# Fitting a minibinder to a bacterial acetyltransferase

How does a small protein cover a greasy patch while satisfying the polar groups around it? Our site, on a bacterial GCN5-related N-acetyltransferase, sets hydrophobic side chains between an exposed strand edge and a helix, with charges of both signs nearby. The structures and binding outcomes here are all predictions, unsupported by affinity measurements.

The target: MQHTFQIKIGVDEMDMKLIHTFLSKESYWAKDIPLELVEESLNNSYCIGVFDNNKQIAFARLITDRATFAYLADVFVIKSYRKQGVSKIMLNHIMRLPWVKTLRRMMLVTADAHSLYAEYGFGPLADITRHMEIYTPNLYKK

The 63-residue starting binder: SMSLEEIVEFLERALFNADKAGLGAPDDSPAGKLILALMAALEYYQEPDRRERRRRAARGESQ

Here is the predicted structure of the unmutated complex.
Amino acid sequence: MQHTFQIKIGVDEMDMKLIHTFLSKESYWAKDIPLELVEESLNNSYCIGVFDNNKQIAFARLITDRATFAYLADVFVIKSYRKQGVSKIMLNHIMRLPWVKTLRRMMLVTADAHSLYAEYGFGPLADITRHMEIYTPNLYKK
Amino acid sequence: SMSLEEIVEFLERALFNADKAGLGAPDDSPAGKLILALMAALEYYQEPDRRERRRRAARGESQ
């Protein structure tokens, strides 16, 4: 079959089952997350996906007011499509959004993709002592 | 002529290809301007109210 890649925007275009399966079973950050929470999170995010012949192969979302702040979350490419530049295409799209240019802060957390995100201007926190969190490890563990 | 869904699918494929070809291009370069134009077009054709107003205008209808 000939591959026909597409960028799709919006929660209504996303393959909810694929995204839930990846997050709940494969991700290190959202293991065992319930489907209902994935649905709620996507419904309140700017969603972008890459598709191959209408099969979703990549995803990212921004938690955002589209004006002052965004958190880049749940970025993944399914294993067989990795190392083909798909993540860079999604990030490039995100960085061209007009409302992204007005944000005071865009944040993410990554265990192992620092060099990828550094290409787009992400760096370590300028002053980690000004950042606070309530973190609940193992939230979805039954 | 193309349906709205065919227009959206065309823009989705064109945007991927333009982004891949123009990866990292400055916004004011020819490649960057093309990518920004495709992004704006996709947003336009996905807006239900805006799409309906455009169809009405194309048919010569007021309001």

The binder's first helix lies against the strand, with F16 touching target F5, Q6, I7, V50 and I89. Its loop and second helix meet around target R96. Each variant is made from the best design so far, which we call the template.

## 1. E12Q, R13A, L36Y

We begin with E12Q, R13A and L36Y, a combination computed to be unfavorable. In the template, E12 pairs with target K8, R13 rests on target T4 and Q6, and L36 leans on target R96. The variant cannot be placed reliably, and we cannot tell which swap is responsible.

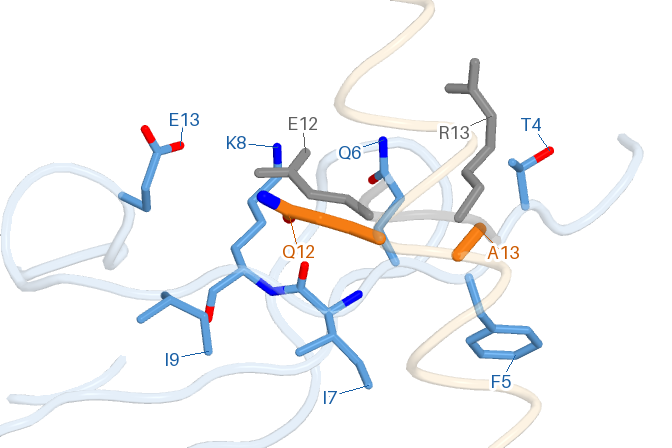
E12Q and R13A on the template's pose near target T4, Q6 and K8, with old side chains gray, new ones orange and target residues blue. Each close-up shows one of several predicted models, with close polar atoms joined by dashes; the description keeps to bonds found in a majority of the models.

## 2. E12Q

E12Q alone is expected to enhance affinity. This first-helix position keeps its packing and its backbone hydrogen bond with target I7. It loses the salt bridge to target K8, but also the repulsion from target E13, while binder R50 gains a bridge to target D12. The trade apparently pays, and this becomes our template.

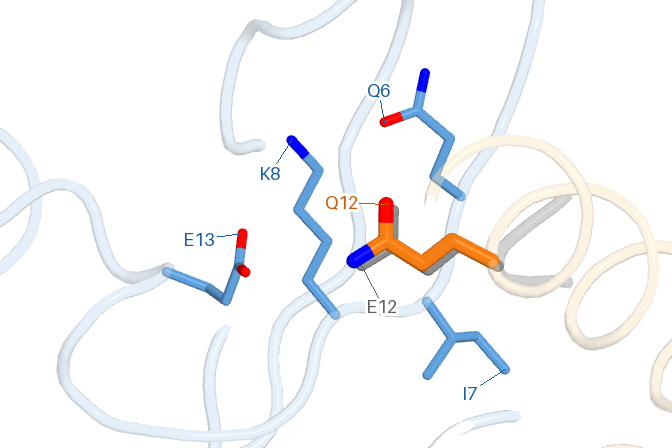
E12Q beside target Q6, I7, K8 and E13.

## 3. R53M

With R53M, we expect a much weaker binder. The second-helix arginine pairs with target D12, which neutral methionine cannot do. That loss may explain why no convincing complex emerges.

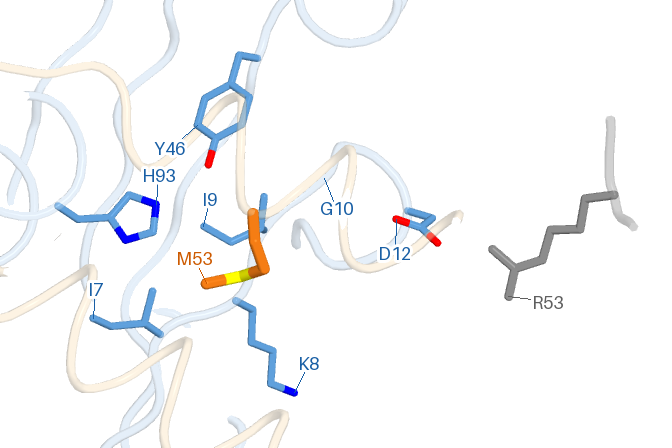
R53M on the template's pose near target I9 and D12.

## 4. K20R, D27A, R53M

Combining K20R, D27A and R53M is computed to be strongly unfavorable. K20 normally touches target I89, while the other swaps remove charges that pair with target R96, K101 and D12. The binding geometry is unresolved, and R53M alone could account for that.

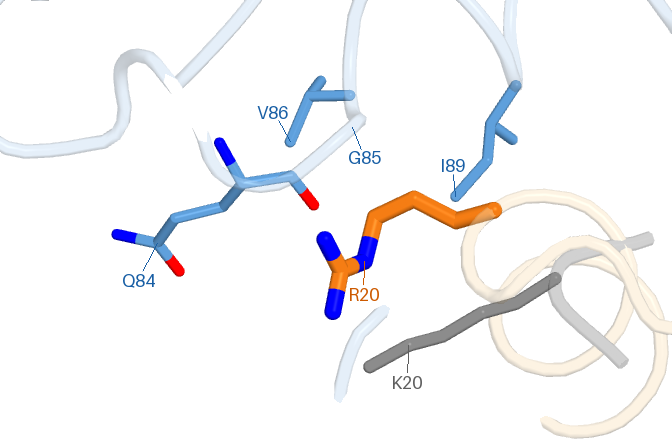
K20R on the template's pose near target V86 and I89.

## 5. A25S

A25S is expected to reduce affinity sharply. This loop alanine hydrogen-bonds to target R96 through its backbone, which serine could also do. Perhaps the hydroxyl favors another loop shape, but we have no dependable structure to check.

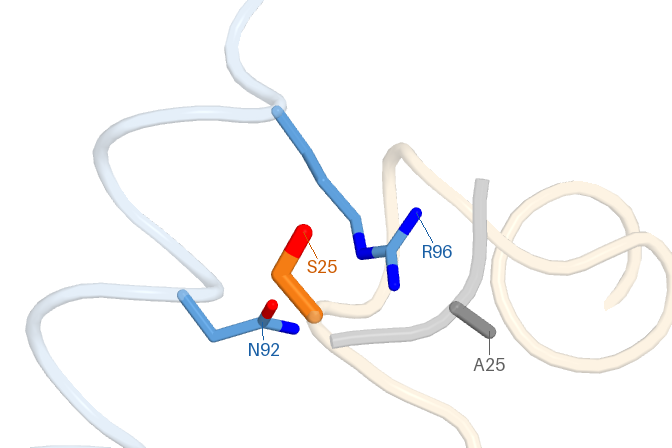
A25S on the template's pose near target N92 and R96.

## 6. D27Q

The swap D27Q is computed to be highly unfavorable. In the loop, aspartate bridges to both target R96 and K101. Glutamine is longer and uncharged, and the binder's placement becomes uncertain, suggesting that the acid anchors the loop.

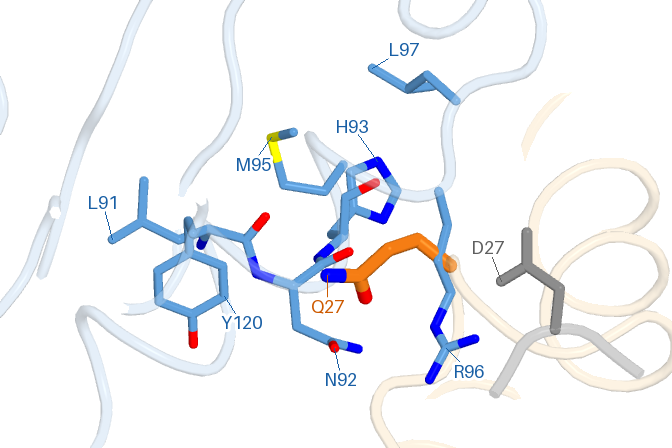
D27Q on the template's pose near target R96 and L97.

## 7. L23I

L23I gives what is expected to be a far weaker binder. The loop leucine nestles against target K88, I89 and N92. Isoleucine branches nearer the backbone and may fit this template poorly, though without a trustworthy pose that is conjecture.

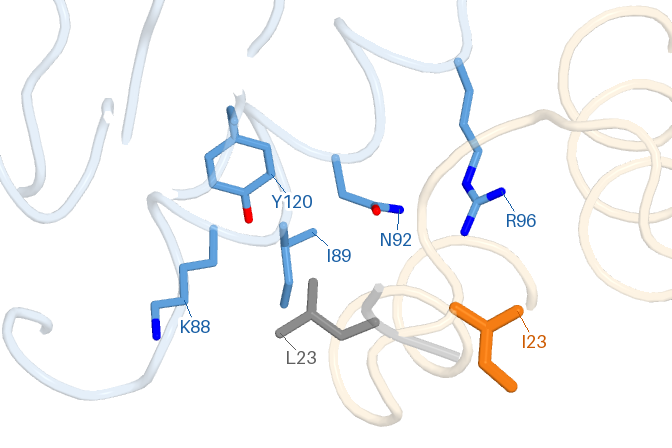
L23I on the template's pose near target K88, I89 and N92.

## 8. Q12V, L15Q, D27Q

Together, Q12V, L15Q and D27Q are expected to reduce affinity greatly. Binder Q12 and L15 both lie against target I7, and no clear arrangement replaces those contacts. Since D27Q is damaging by itself, we learn little about its companions.

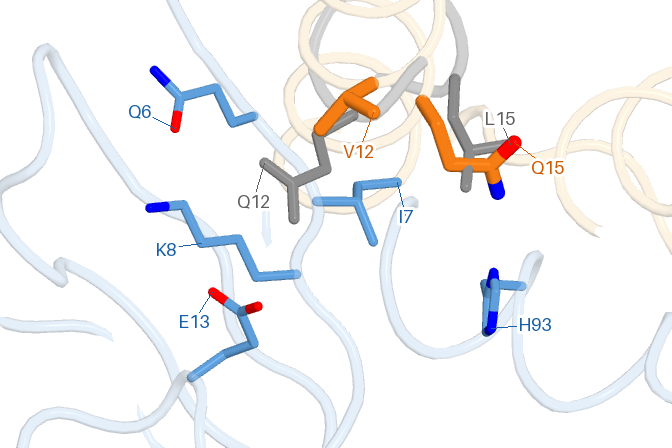
Q12V and L15Q on the template's pose near target Q6, I7 and K8.

## 9. R50A

For R50A, the computed effect is very unfavorable. From the second helix, arginine reaches target D12 and the backbone of target I9. Alanine can make neither polar contact, a possible reason the modelled complex is unreliable.

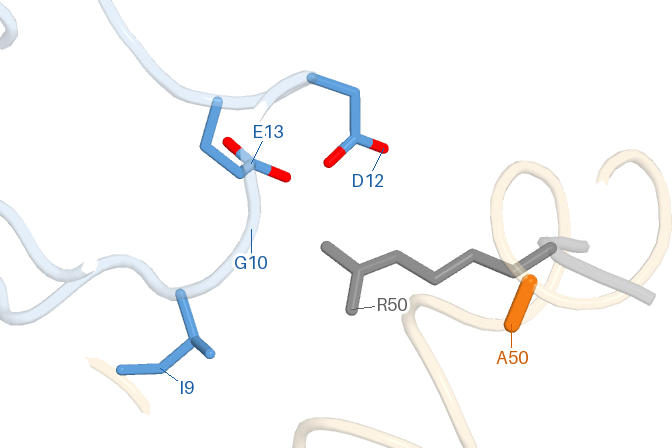
R50A on the template's pose near target I9 and D12.

## 10. D19Q

The D19Q variant is expected to be a stronger binder. On the first helix, aspartate holds a charge against hydrophobic target I89. Glutamine instead reaches target I7 and H93, and hydrogen-bonds to H93 and R96. These gains seem to outweigh losing the bridge from binder R50 to target D12, and we carry D19Q forward.

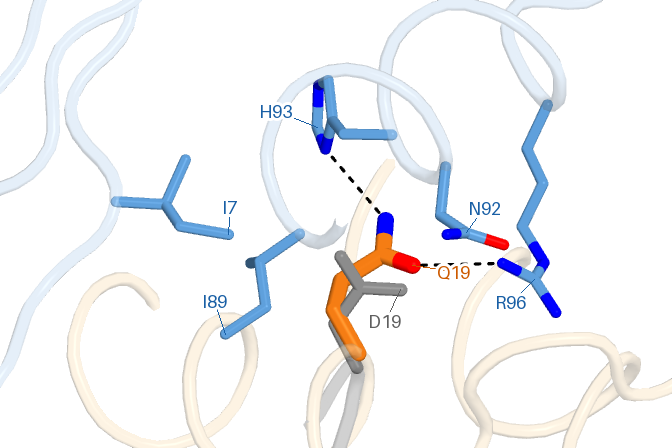
D19Q among target I7, I89, H93 and R96.

## 11. E9S

E9S is computed to be markedly unfavorable. This first-helix glutamate only grazes target Q6 and N54, yet the variant has no well-defined placement. The contacts do not explain it.

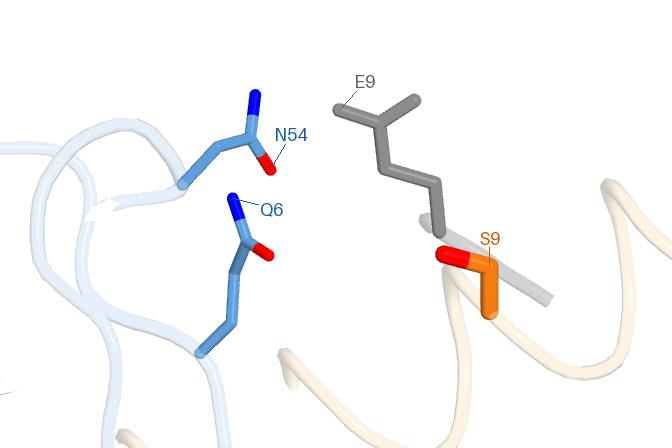
E9S on the template's pose near target Q6 and N54.

## 12. Q19Y

We expect Q19Y to reduce affinity. Tyrosine adds packing on target I89 and N92 and retains the hydrogen bond to H93. But target R96 loses its contacts with binder positions 19, 22 and 36, so the bulky ring probably disturbs that network.

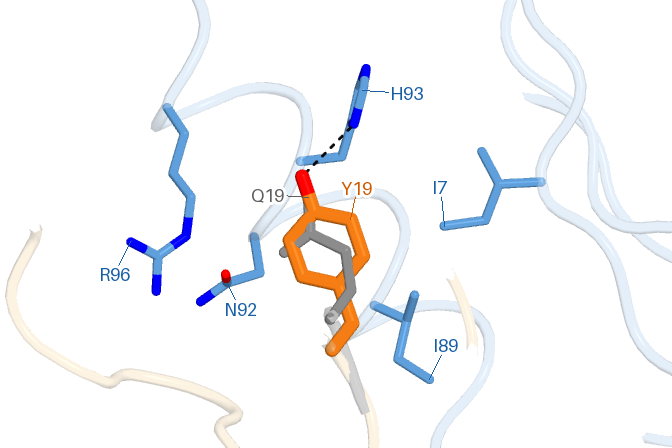
Q19Y among target I89, N92, H93 and R96.

## 13. D49Y

D49Y is expected to make a much weaker binder. This second-helix aspartate has no lasting target contact, and the variant yields no credible pose, so the interface offers no explanation.

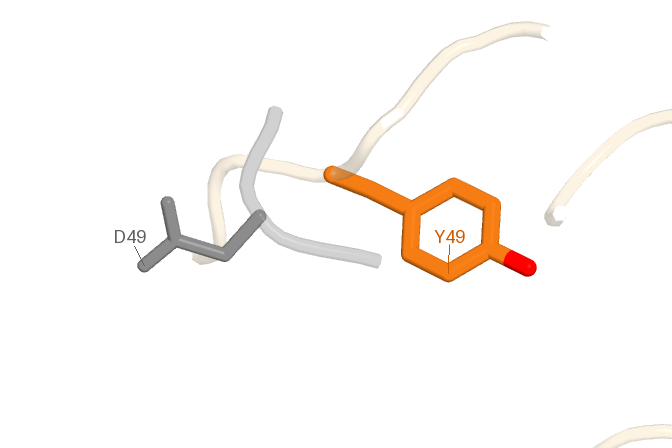
D49Y on the template's pose, with no target residue close enough to draw.

## 14. P48L, D49Y, S62R

The trio P48L, D49Y and S62R is computed to be favorable. None touches the target consistently, before or after, although binder R50 regains its bridge to target D12. Replacing proline might steady the second helix, but no swap can take individual credit. All three enter the template, including the tyrosine that fares badly alone.

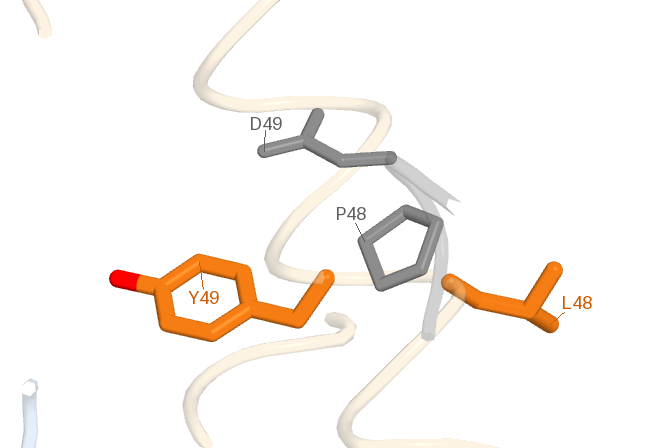
P48L and D49Y, with no target residue close enough to draw.

## 15. Q12E, Q19L, L23V

With Q12E, Q19L and L23V, predicted affinity is about unchanged. E12 recovers both the attraction to target K8 and the repulsion from E13. L19 gains packing on target I89 and N92 but cannot hydrogen-bond like glutamine, and V23 merely brushes N92. Binder G22, G24 and Q46 also lose hydrogen bonds. Gains may offset losses, and the template stays.

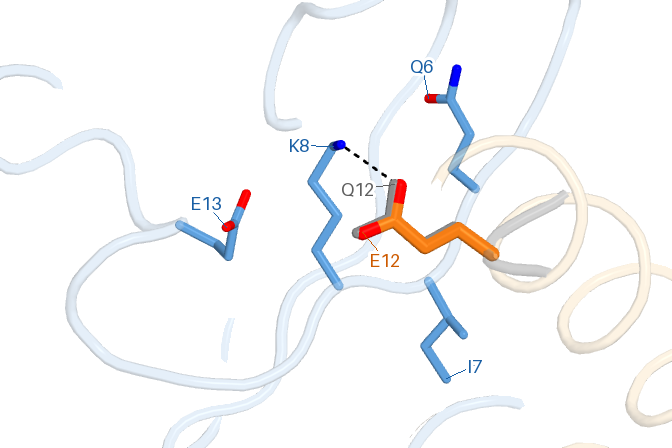
Q12E beside target Q6, I7, K8 and E13.

## 16. L23I

On the current template, L23I is computed to be roughly neutral. Isoleucine keeps target N92 but lets go of K88 and I89, and binder R13 leaves target T4. We retain leucine, though the intervening swaps appear to have made this position more forgiving.

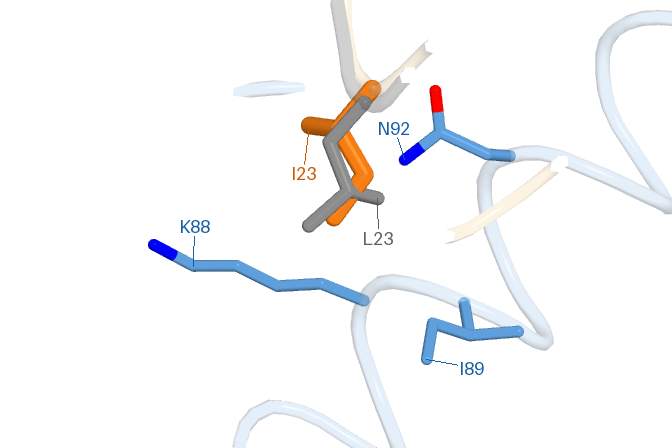
L23I beside target K88, I89 and N92.

## 17. Q46D

Q46D is expected to leave affinity much as it is. The second-helix glutamine hydrogen-bonds to target E13 and the I9 backbone. Aspartate loses both bonds and sets a like charge beside E13, while binder R50 releases target I9 and D12. Why this costs so little is unclear, and the swap is not adopted.

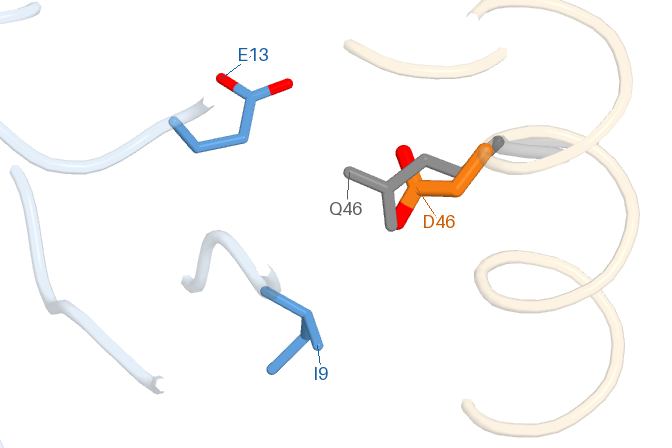
Q46D beside target I9 and E13.

## 18. Q12E

By itself, Q12E is expected to reduce affinity substantially. Glutamate still touches target I7 and K8, but loses the Q6 packing and I7 backbone bond without gaining a salt bridge. Binder Q46 also loses its bond to target E13. Charge here may unsettle the strand contact, although variant 15 tolerates it in different company.

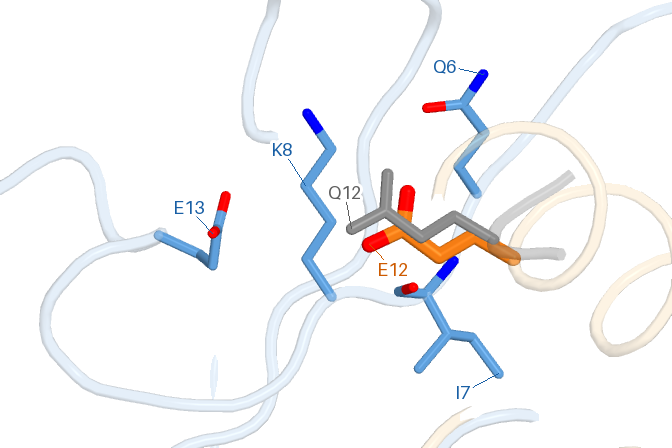
Q12E near target Q6, I7, K8 and E13.

## What this target wants

The best design is variant 14, carrying E12Q, D19Q, P48L, D49Y and S62R. Its interface is confidently modelled, and it is expected to be a far stronger binder than the start.

Its sequence: SMSLEEIVEFLQRALFNAQKAGLGAPDDSPAGKLILALMAALEYYQELYRRERRRRAARGERQ

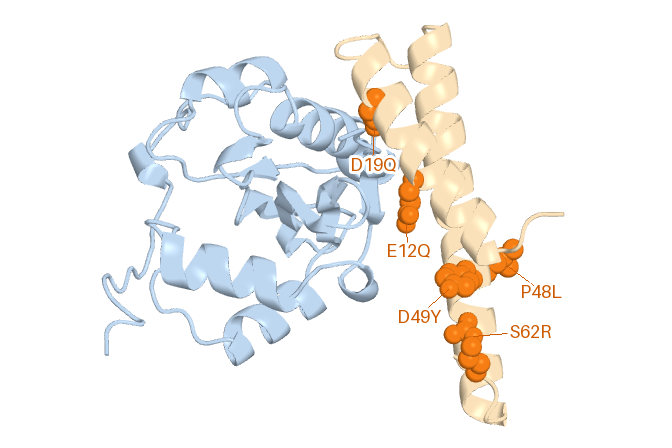
The final complex, with the target pale blue, the binder pale orange and side chains changed from the start as orange spheres.

Along the target's strand, the predictions favor neutral glutamine at binder position 12. Binder L15, F16 and M39 supply hydrophobic packing, though none is tested alone. At position 19 they favor glutamine, which reaches target H93 and R96, over a short acid or a bulky ring.

In the binder's loop, they favor alanine at 25, an acid at 27 facing target R96 and K101, and leucine as the safest choice at 23. On the second helix, they favor keeping arginines 50 and 53 near target D12, although R50's contacts can lapse cheaply and position 46 tolerates aspartate.

The predictions argue against stripping those charged side chains, crowding target R96, or assuming that a swap behaves alike in every template.